# Fitting a nanobody to a single-stranded DNA-binding protein

The surface this nanobody covers on the single-stranded DNA-binding protein of Aliarcobacter skirrowii is a patch of largely hydrophobic strands, bordered by charged residues, a helix and the C-terminal tail. Every structure and binding outcome here comes from computation, with nothing measured.

Target: MNKVILMGRFTKEPEIIELENGGLIAKCCLAKTKRYKKQNGEVVEDTLFIDVVAFNGLADVISKYTKKGSQILIAGELKLENWVSQDGSKKSKHIVQIDDIALLDKKEE

Starting nanobody: EVQLVESGGGLVQAGGSLRLSCVASGITYGLKSAAWYRQPPGNERDWVATIIEEYTFYADSVKGRFTVSRDNAKNTLYLQMNSLEPEDTATYYCWDSKNGIWGQGTLVTVSS

The two are predicted to dock like this:
Amino acid sequence: MNKVILMGRFTKEPEIIELENGGLIAKCCLAKTKRYKKQNGEVVEDTLFIDVVAFNGLADVISKYTKKGSQILIAGELKLENWVSQDGSKKSKHIVQIDDIALLDKKEE
Amino acid sequence: EVQLVESGGGLVQAGGSLRLSCVASGITYGLKSAAWYRQPPGNERDWVATIIEEYTFYADSVKGRFTVSRDNAKNTLYLQMNSLEPEDTATYYCWDSKNGIWGQGTLVTVSS
Repeated sequence: MNKVILMGRFTKEPEIIELENGGLIAKCCLAKTKRYKKQNGEVVEDTLFIDVVAFNGLADVISKYTKKGSQILIAGELKLENWVSQDGSKKSKHIVQIDDIALLDKKEE
Repeated sequence: EVQLVESGGGLVQAGGSLRLSCVASGITYGLKSAAWYRQPPGNERDWVATIIEEYTFYADSVKGRFTVSRDNAKNTLYLQMNSLEPEDTATYYCWDSKNGIWGQGTLVTVSS
């Protein structure tokens, strides 16, 4: 089983990429902030940031219904993304490939 | 072609119960994740509940009163609504995130 479920807010406008073949990709970063109180009474904020990607129909939903700051529930798979940076070094990061979403903000008609 | 059809709406007294159904038709597949939204008269469409696999999530306003469930053999999503309040009056929609498809809605009216 490989399943990640997160509720959080987009940190920026989703990047929408149209492929020449008509495919659609949406990329963004999700932030989830947790607040808790230490034993000494201090309130601490701990924020998770994770990059997310969606394809085709889900990317279309993201492009139509979300913006910077949108609250969203996502479910997906944890994936390792690899690339080579401009200086030639190999880079990697874990991302979530979205396979389900819920839009938690109110939508005006 | 995939279509979502809600049913089970109607008029009910406060404190009563209703069970909504959402049937996926056209191309048969199990609803792996699905959600209920509602739109009160003259207001925005609000999230109500989501089911993802065996996990369920609820808006604070309905937690403890509403239960989302599904029957994958029938391609059907359910919303059991108990202890209904007039504020629950709305058109209820199911939504399939994978296809970006809304149902047509079923009206629930809760009277005092």

Numbering runs sequentially along each chain, without an antibody scheme. Mutations are always in the binder, and each design is compared with the baseline, the best sequence so far.

## 1. Positions 33, 57 and 95

The binder takes histidine in place of Ser33, tyrosine in place of Phe57 and valine in place of Trp95. What follows for predicted binding is severe impairment, with no reliable pose. In the baseline, Ser33 (CDR1) hydrogen-bonds to target Asp100, Phe57 (CDR2) covers target Ile5 and Leu73, and Trp95 (CDR3) meets target Val61. Disturbing any of these could be responsible.

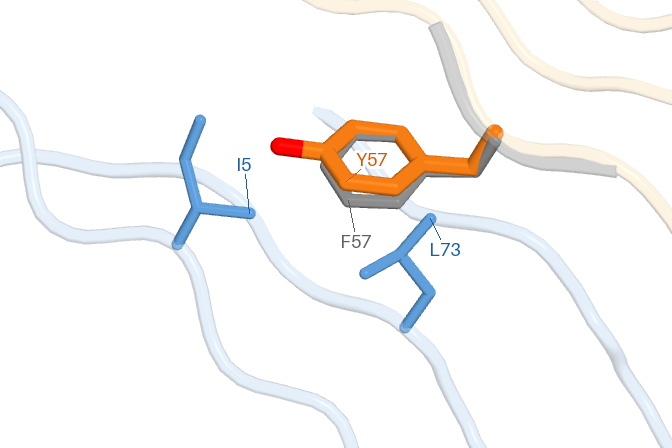
Tyrosine in place of Phe57, overlaid on the baseline pose near Ile5 and Leu73, with old side chains gray, new ones orange and target residues blue. Here and below, any dashes link polar atoms that lie close in one sampled model; a bond that most other predictions lack is treated as absent in the text.

## 2. Positions 53, 97 and 98

With aspartate in place of Glu53, asparagine in place of Ser97 and arginine in place of Lys98, the complex is predicted to be more stable. Asp53 keeps the salt bridge to target Lys3. Asn97 gives up serine's hydrogen bond to target Asp100, but its backbone bonds to that of target Ile101, as does Trp95.

Arg98 trades a bond to the backbone of target Asp99 for a salt bridge with Asp100, despite lying near the positive Lys3. The new pairings plausibly help, and all three mutations enter the baseline.

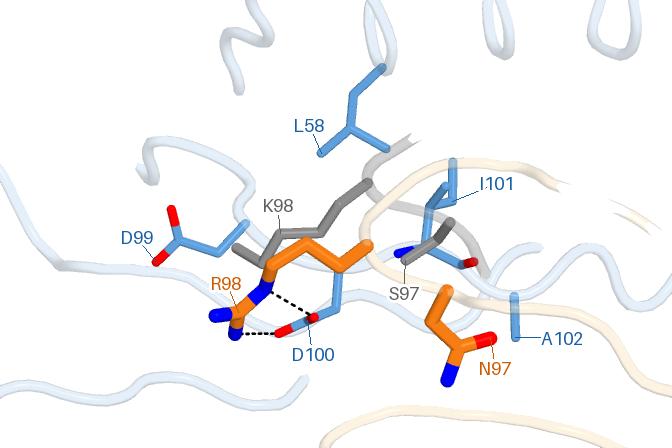
Asparagine in place of Ser97 and arginine in place of Lys98, beside target Asp99, Asp100 and Ile101.

## 3. Positions 33, 52 and 97

The variant with alanine in place of Ser33, proline in place of Ile52 and glycine in place of Asn97 performs far worse than the baseline in prediction, with no dependable placement. It removes the side chains that meet target Asp100 and Ile101, and alters the one covering target Leu73 and Ala75. Glycine may also loosen CDR3.

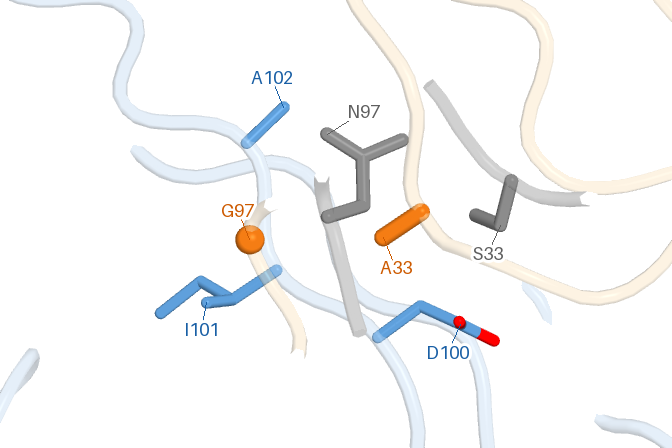
Glycine in place of Asn97 and alanine in place of Ser33, overlaid on the baseline pose near target Asp100 and Ile101.

## 4. Positions 57, 95 and 97

The binder gets isoleucine in place of Phe57, leucine in place of Trp95 and tyrosine in place of Asn97. Predicted binding is badly impaired, and the pose is uncertain. Trp95 normally touches target Val61 and Leu103 while bonding to the Ile101 backbone. Leucine lacks its ring NH, though the other mutations may matter as much.

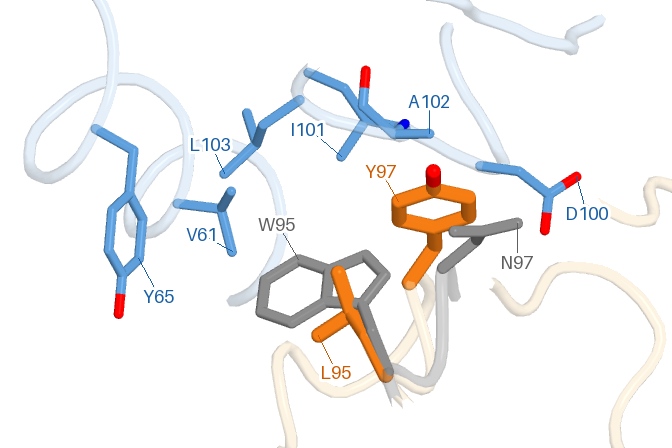
Tyrosine in place of Asn97 and leucine in place of Trp95, overlaid on the baseline pose near target Val61, Ile101 and Leu103.

## 5. Positions 33 and 52

Given glycine in place of Ser33 and proline in place of Ile52, the modelled complex is less stable. Gly33 only grazes target Asp100, while Pro52 reaches target Ala75 and Asp100 but leaves Leu73. Binder Asn97 finds new hydrogen bonds, yet its backbone pairing with target Ile101 disappears, along with Trp95's bond there. The rearrangement apparently cannot repay those losses.

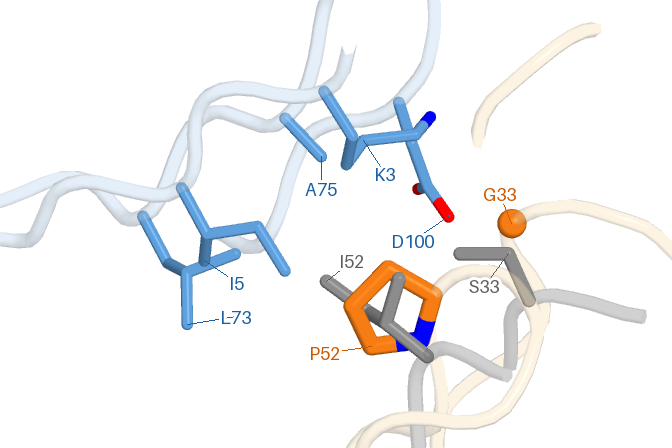
Proline in place of Ile52 and glycine in place of Ser33, near target Leu73, Ala75 and Asp100.

## 6. Positions 57, 97 and 98

The variant carrying tyrosine in place of Phe57, valine in place of Asn97 and lysine in place of Arg98 is predicted to fare far worse than the baseline. No credible pose emerges. Lysine keeps the charge but may not reach target Asp100 as arginine does, and tyrosine brings a hydroxyl toward a hydrophobic patch.

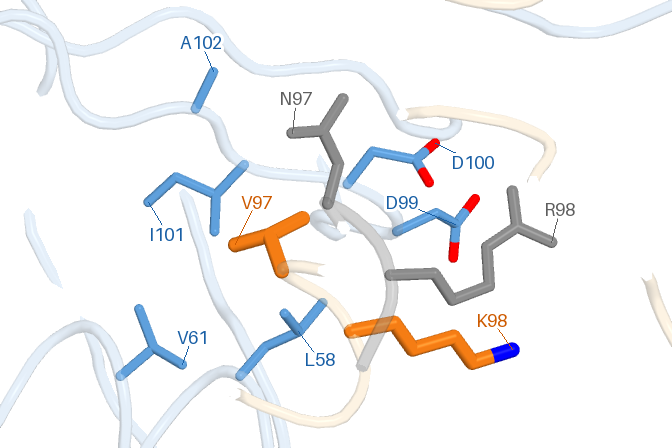
Valine in place of Asn97 and lysine in place of Arg98, overlaid on the baseline pose near target Asp100 and Ile101.

## 7. Positions 33, 50 and 98

The binder receives phenylalanine in place of Ser33, leucine in place of Thr50 and glutamine in place of Arg98. Predicted binding shows no net effect, so the baseline stays. In a shifted pose, Phe33 spreads across target Leu73 and Asp100 through Ala102, and Leu50 still meets Leu73. The polar links from positions 33 and 98 to target Asp100 vanish, and binder Ile52 and Trp95 lose some packing. New hydrophobic contact seems to offset this.

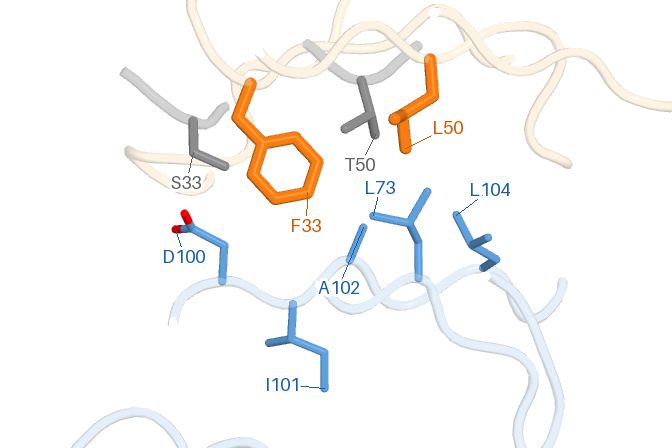
Phenylalanine in place of Ser33 and leucine in place of Thr50, near target Leu73, Asp100 and Ala102.

## 8. Positions 29, 55 and 97

With aspartate in place of Tyr29, aspartate in place of Tyr55 and leucine in place of Asn97, the complex is expected to be much less stable, and its geometry is unresolved. Tyr29 has no lasting target contact, whereas Tyr55 rests on target Ile5. Putting a charge against that hydrocarbon is a plausible cost.

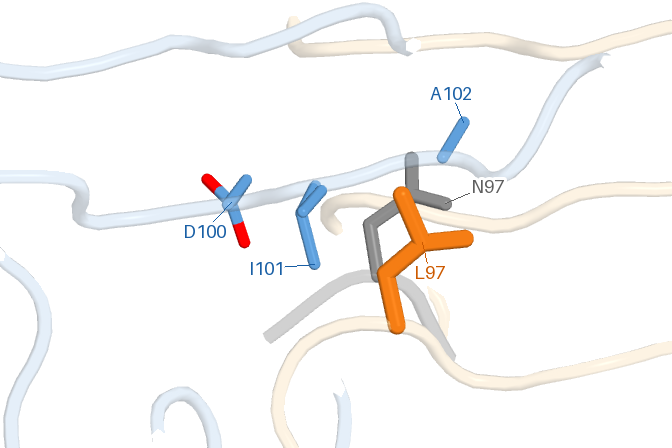
Leucine in place of Asn97, beside target Asp100, Ile101 and Ala102.

## 9. Positions 33, 52 and 100

The variant with histidine in place of Ser33, tyrosine in place of Ile52 and tyrosine in place of Gly100 is computed to perform far below the baseline, without a trustworthy pose. Binder Gly100 only brushes target Val61. Three added rings may crowd the interface, although the Phe33 variant shows that bulk at 33 can be accommodated.

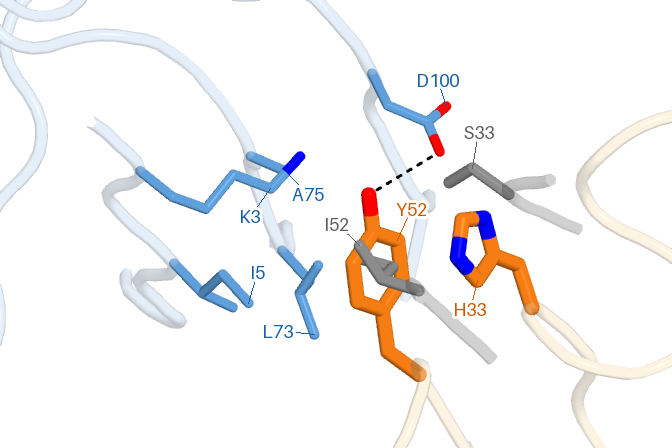
Tyrosine in place of Ile52 and histidine in place of Ser33, near target Leu73, Ala75 and Asp100.

## 10. Positions 57 and 97

The binder takes leucine in place of Phe57 and tyrosine in place of Asn97. Predicted binding suffers heavily, and the binder cannot be placed with assurance. Leucine may cover target Ile5 and Leu73 less well, or tyrosine may be too large beside target Ile101.

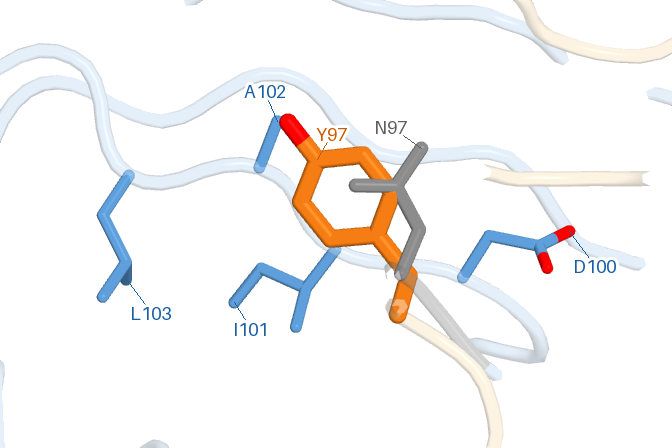
Tyrosine in place of Asn97, overlaid on the baseline pose near target Asp100, Ile101 and Ala102.

## 11. Positions 55 and 97

Given phenylalanine in place of Tyr55 and leucine in place of Asn97, the complex is predicted to be much more stable. Phe55 stays on target Ile5. Leu97 preserves the backbone bond to target Ile101 and extends its contact to Ala102, a nonpolar neighbor that should suit leucine. Binder Ile52 also reaches target Ile5, and binder Asp46 gains a salt bridge to target Lys106.

Both mutations join the baseline. Since design 8 also has Leu97, its aspartates now look like the problem.

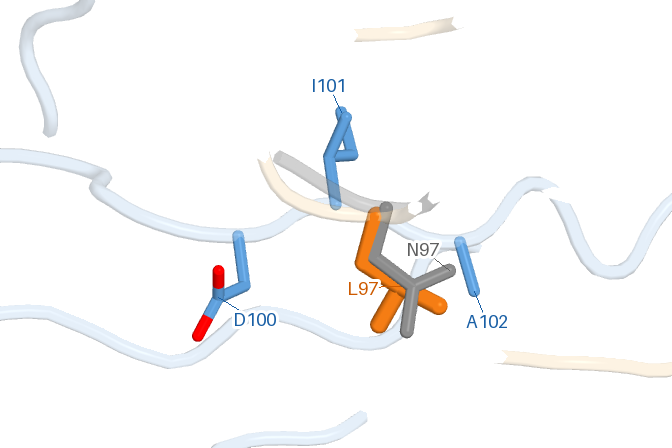
Leucine in place of Asn97, beside target Asp100, Ile101 and Ala102.

## 12. Positions 29 and 55

The variant with serine in place of Tyr29 and tyrosine in place of Phe55 is predicted to perform on par with the baseline, which stays. Position 29 remains off the interface, and either ring at 55 meets target Ile5. This points to Leu97 as the main source of the previous gain.

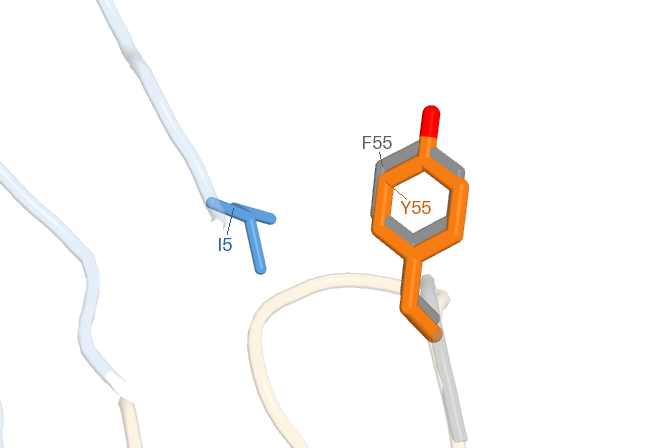
Tyrosine in place of Phe55, beside target Ile5.

## 13. Positions 53, 97 and 100

The binder gets isoleucine in place of Asp53, arginine in place of Leu97 and serine in place of Gly100. Predicted binding is sharply impaired, with no settled pose. Isoleucine cannot form the salt bridge to target Lys3, and arginine puts a charge where leucine meets target Ile101 and Ala102. Either could be costly.

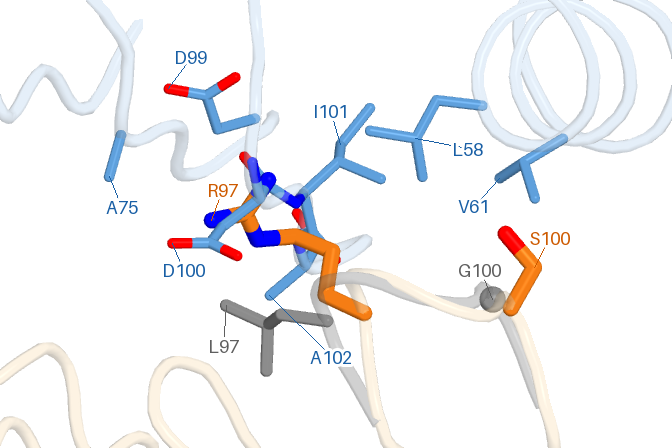
Arginine in place of Leu97 and serine in place of Gly100, overlaid on the baseline pose near target Val61, Ile101 and Ala102.

## 14. Positions 55 and 98

With leucine in place of Phe55 and glutamine in place of Arg98, the modelled complex is far less stable and its arrangement doubtful. The ring on target Ile5 and the salt bridge to target Asp100 go together. Design 7 tolerates Gln98, but with added packing that is absent here.

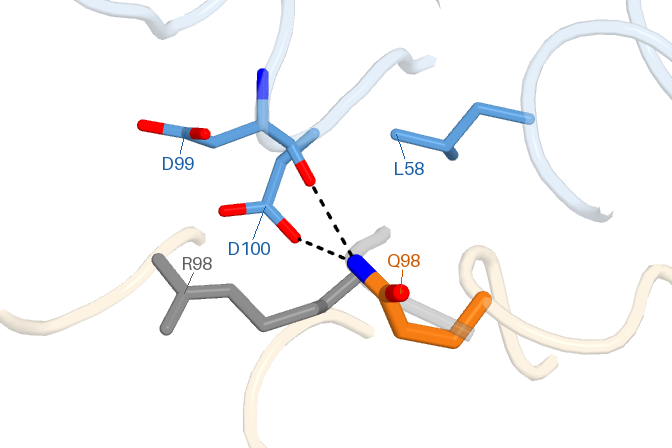
Glutamine in place of Arg98, near target Asp99 and Asp100.

## 15. Positions 33 and 55

The variant with alanine in place of Ser33 and tyrosine in place of Phe55 does far worse than the baseline in prediction. Tyr55 still meets target Ile5, and Ala33 still touches target Asp100 but cannot hydrogen-bond to it. Because Tyr55 appears harmless in design 12, the likely cause is losing serine's hydroxyl without compensating contact.

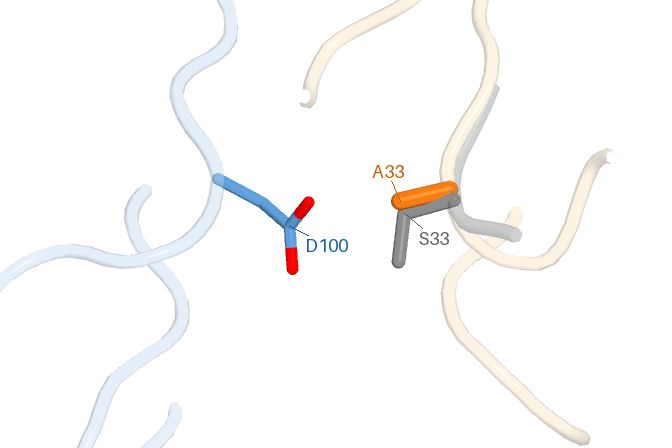
Alanine in place of Ser33, beside target Asp100.

## 16. Positions 50 and 52

The binder receives valine in place of Thr50 and alanine in place of Ile52. Predicted binding drops steeply, leaving no convincing pose. Valine is about the size of the threonine on target Leu73, but alanine is probably too short to span target Ile5, Leu73 and Ala75 as isoleucine does.

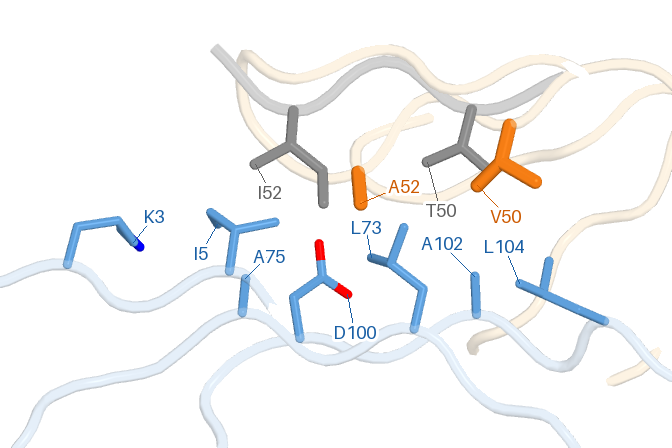
Alanine in place of Ile52 and valine in place of Thr50, near target Ile5, Leu73 and Ala75.

## 17. Positions 33, 53 and 55

Given lysine in place of Ser33, tyrosine in place of Asp53 and tyrosine in place of Phe55, the complex is expected to be far less stable, with no clear docking arrangement. Lysine could in principle pair with target Asp100, but it replaces a short hydrogen bond, while Tyr53 forfeits the salt bridge to target Lys3.

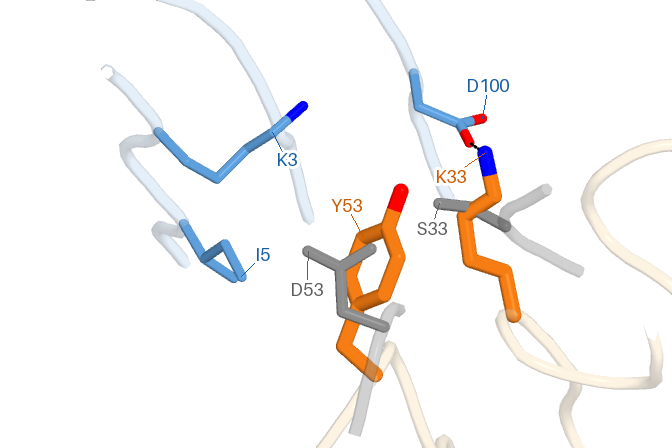
Lysine in place of Ser33 and tyrosine in place of Asp53, near target Lys3 and Asp100.

## 18. Positions 52, 98 and 100

The variant with leucine in place of Ile52, isoleucine in place of Arg98 and arginine in place of Gly100 is predicted to fall far short of the baseline, and its pose is unreliable. It drops the salt bridge to target Asp100, reshapes the contact with target Leu73 and adds a bulky charge near target Leu58 and Val61. These effects cannot be separated.

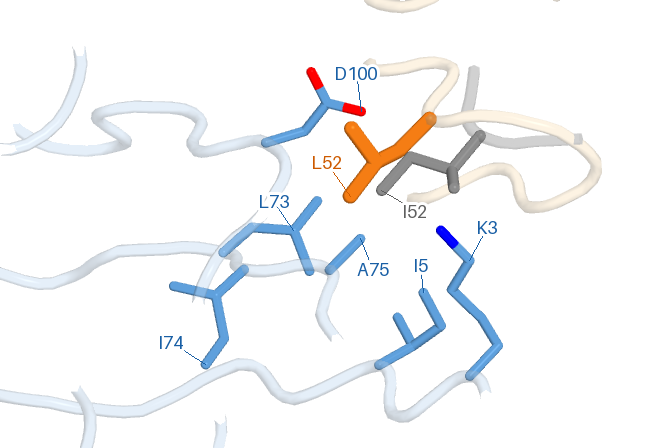
Leucine in place of Ile52, near target Ile5, Leu73 and Ala75.

## 19. Positions 57 and 97

The binder takes aspartate in place of Phe57 and phenylalanine in place of Leu97. Predicted binding is greatly impaired, with no well-supported pose. Aspartate is a poor partner for target Leu73, and a rigid ring at 97 may not fit along target Asp100 through Ala102.

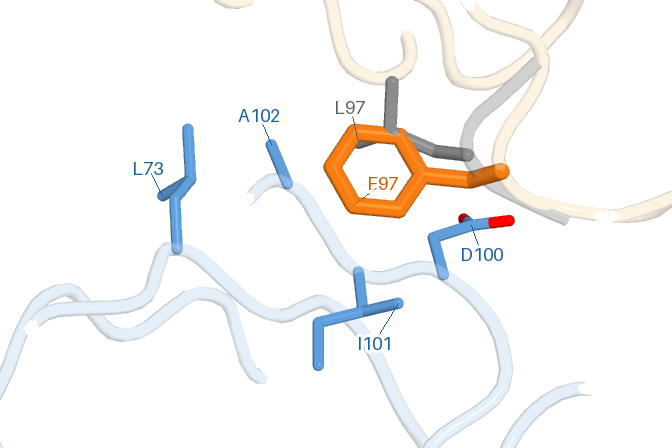
Phenylalanine in place of Leu97, overlaid on the baseline pose near target Asp100, Ile101 and Ala102.

## What this target wants

Design 11 is the best overall, differing from the start by Asp53, Phe55, Leu97 and Arg98. It is predicted to bind far better, though its modelled interface is only moderately certain.

Final nanobody: EVQLVESGGGLVQAGGSLRLSCVASGITYGLKSAAWYRQPPGNERDWVATIIDEFTFYADSVKGRFTVSRDNAKNTLYLQMNSLEPEDTATYYCWDLRNGIWGQGTLVTVSS

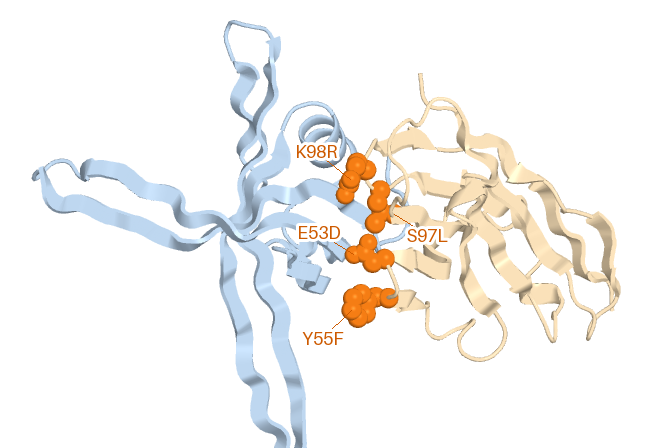
The final complex, with the target pale blue, the binder pale orange and the changed side chains as orange spheres.

The predictions favor hydrophobic cover over target Ile5, Leu73 and Ala75, supplied by binder Ile52, a ring at 55 and Phe57. Along the target's last strand, they favor Leu97 against Ile101 and Ala102, with its backbone and Trp95 both bonding to Ile101. Binder framework residues Tyr37, Asp46 and Trp47 hold target Leu103, Lys106 and Leu104 respectively.

For the target's charges, the favored partners are Ser33 and Arg98 at Asp100, and an acidic residue at 53 facing Lys3. The predictions discourage putting charges on the hydrophobic patch, shrinking 52, enlarging 97 to a ring, or removing polar links to target Asp100 without replacement packing. Since the mutations always come in groups, each single-position preference remains an inference.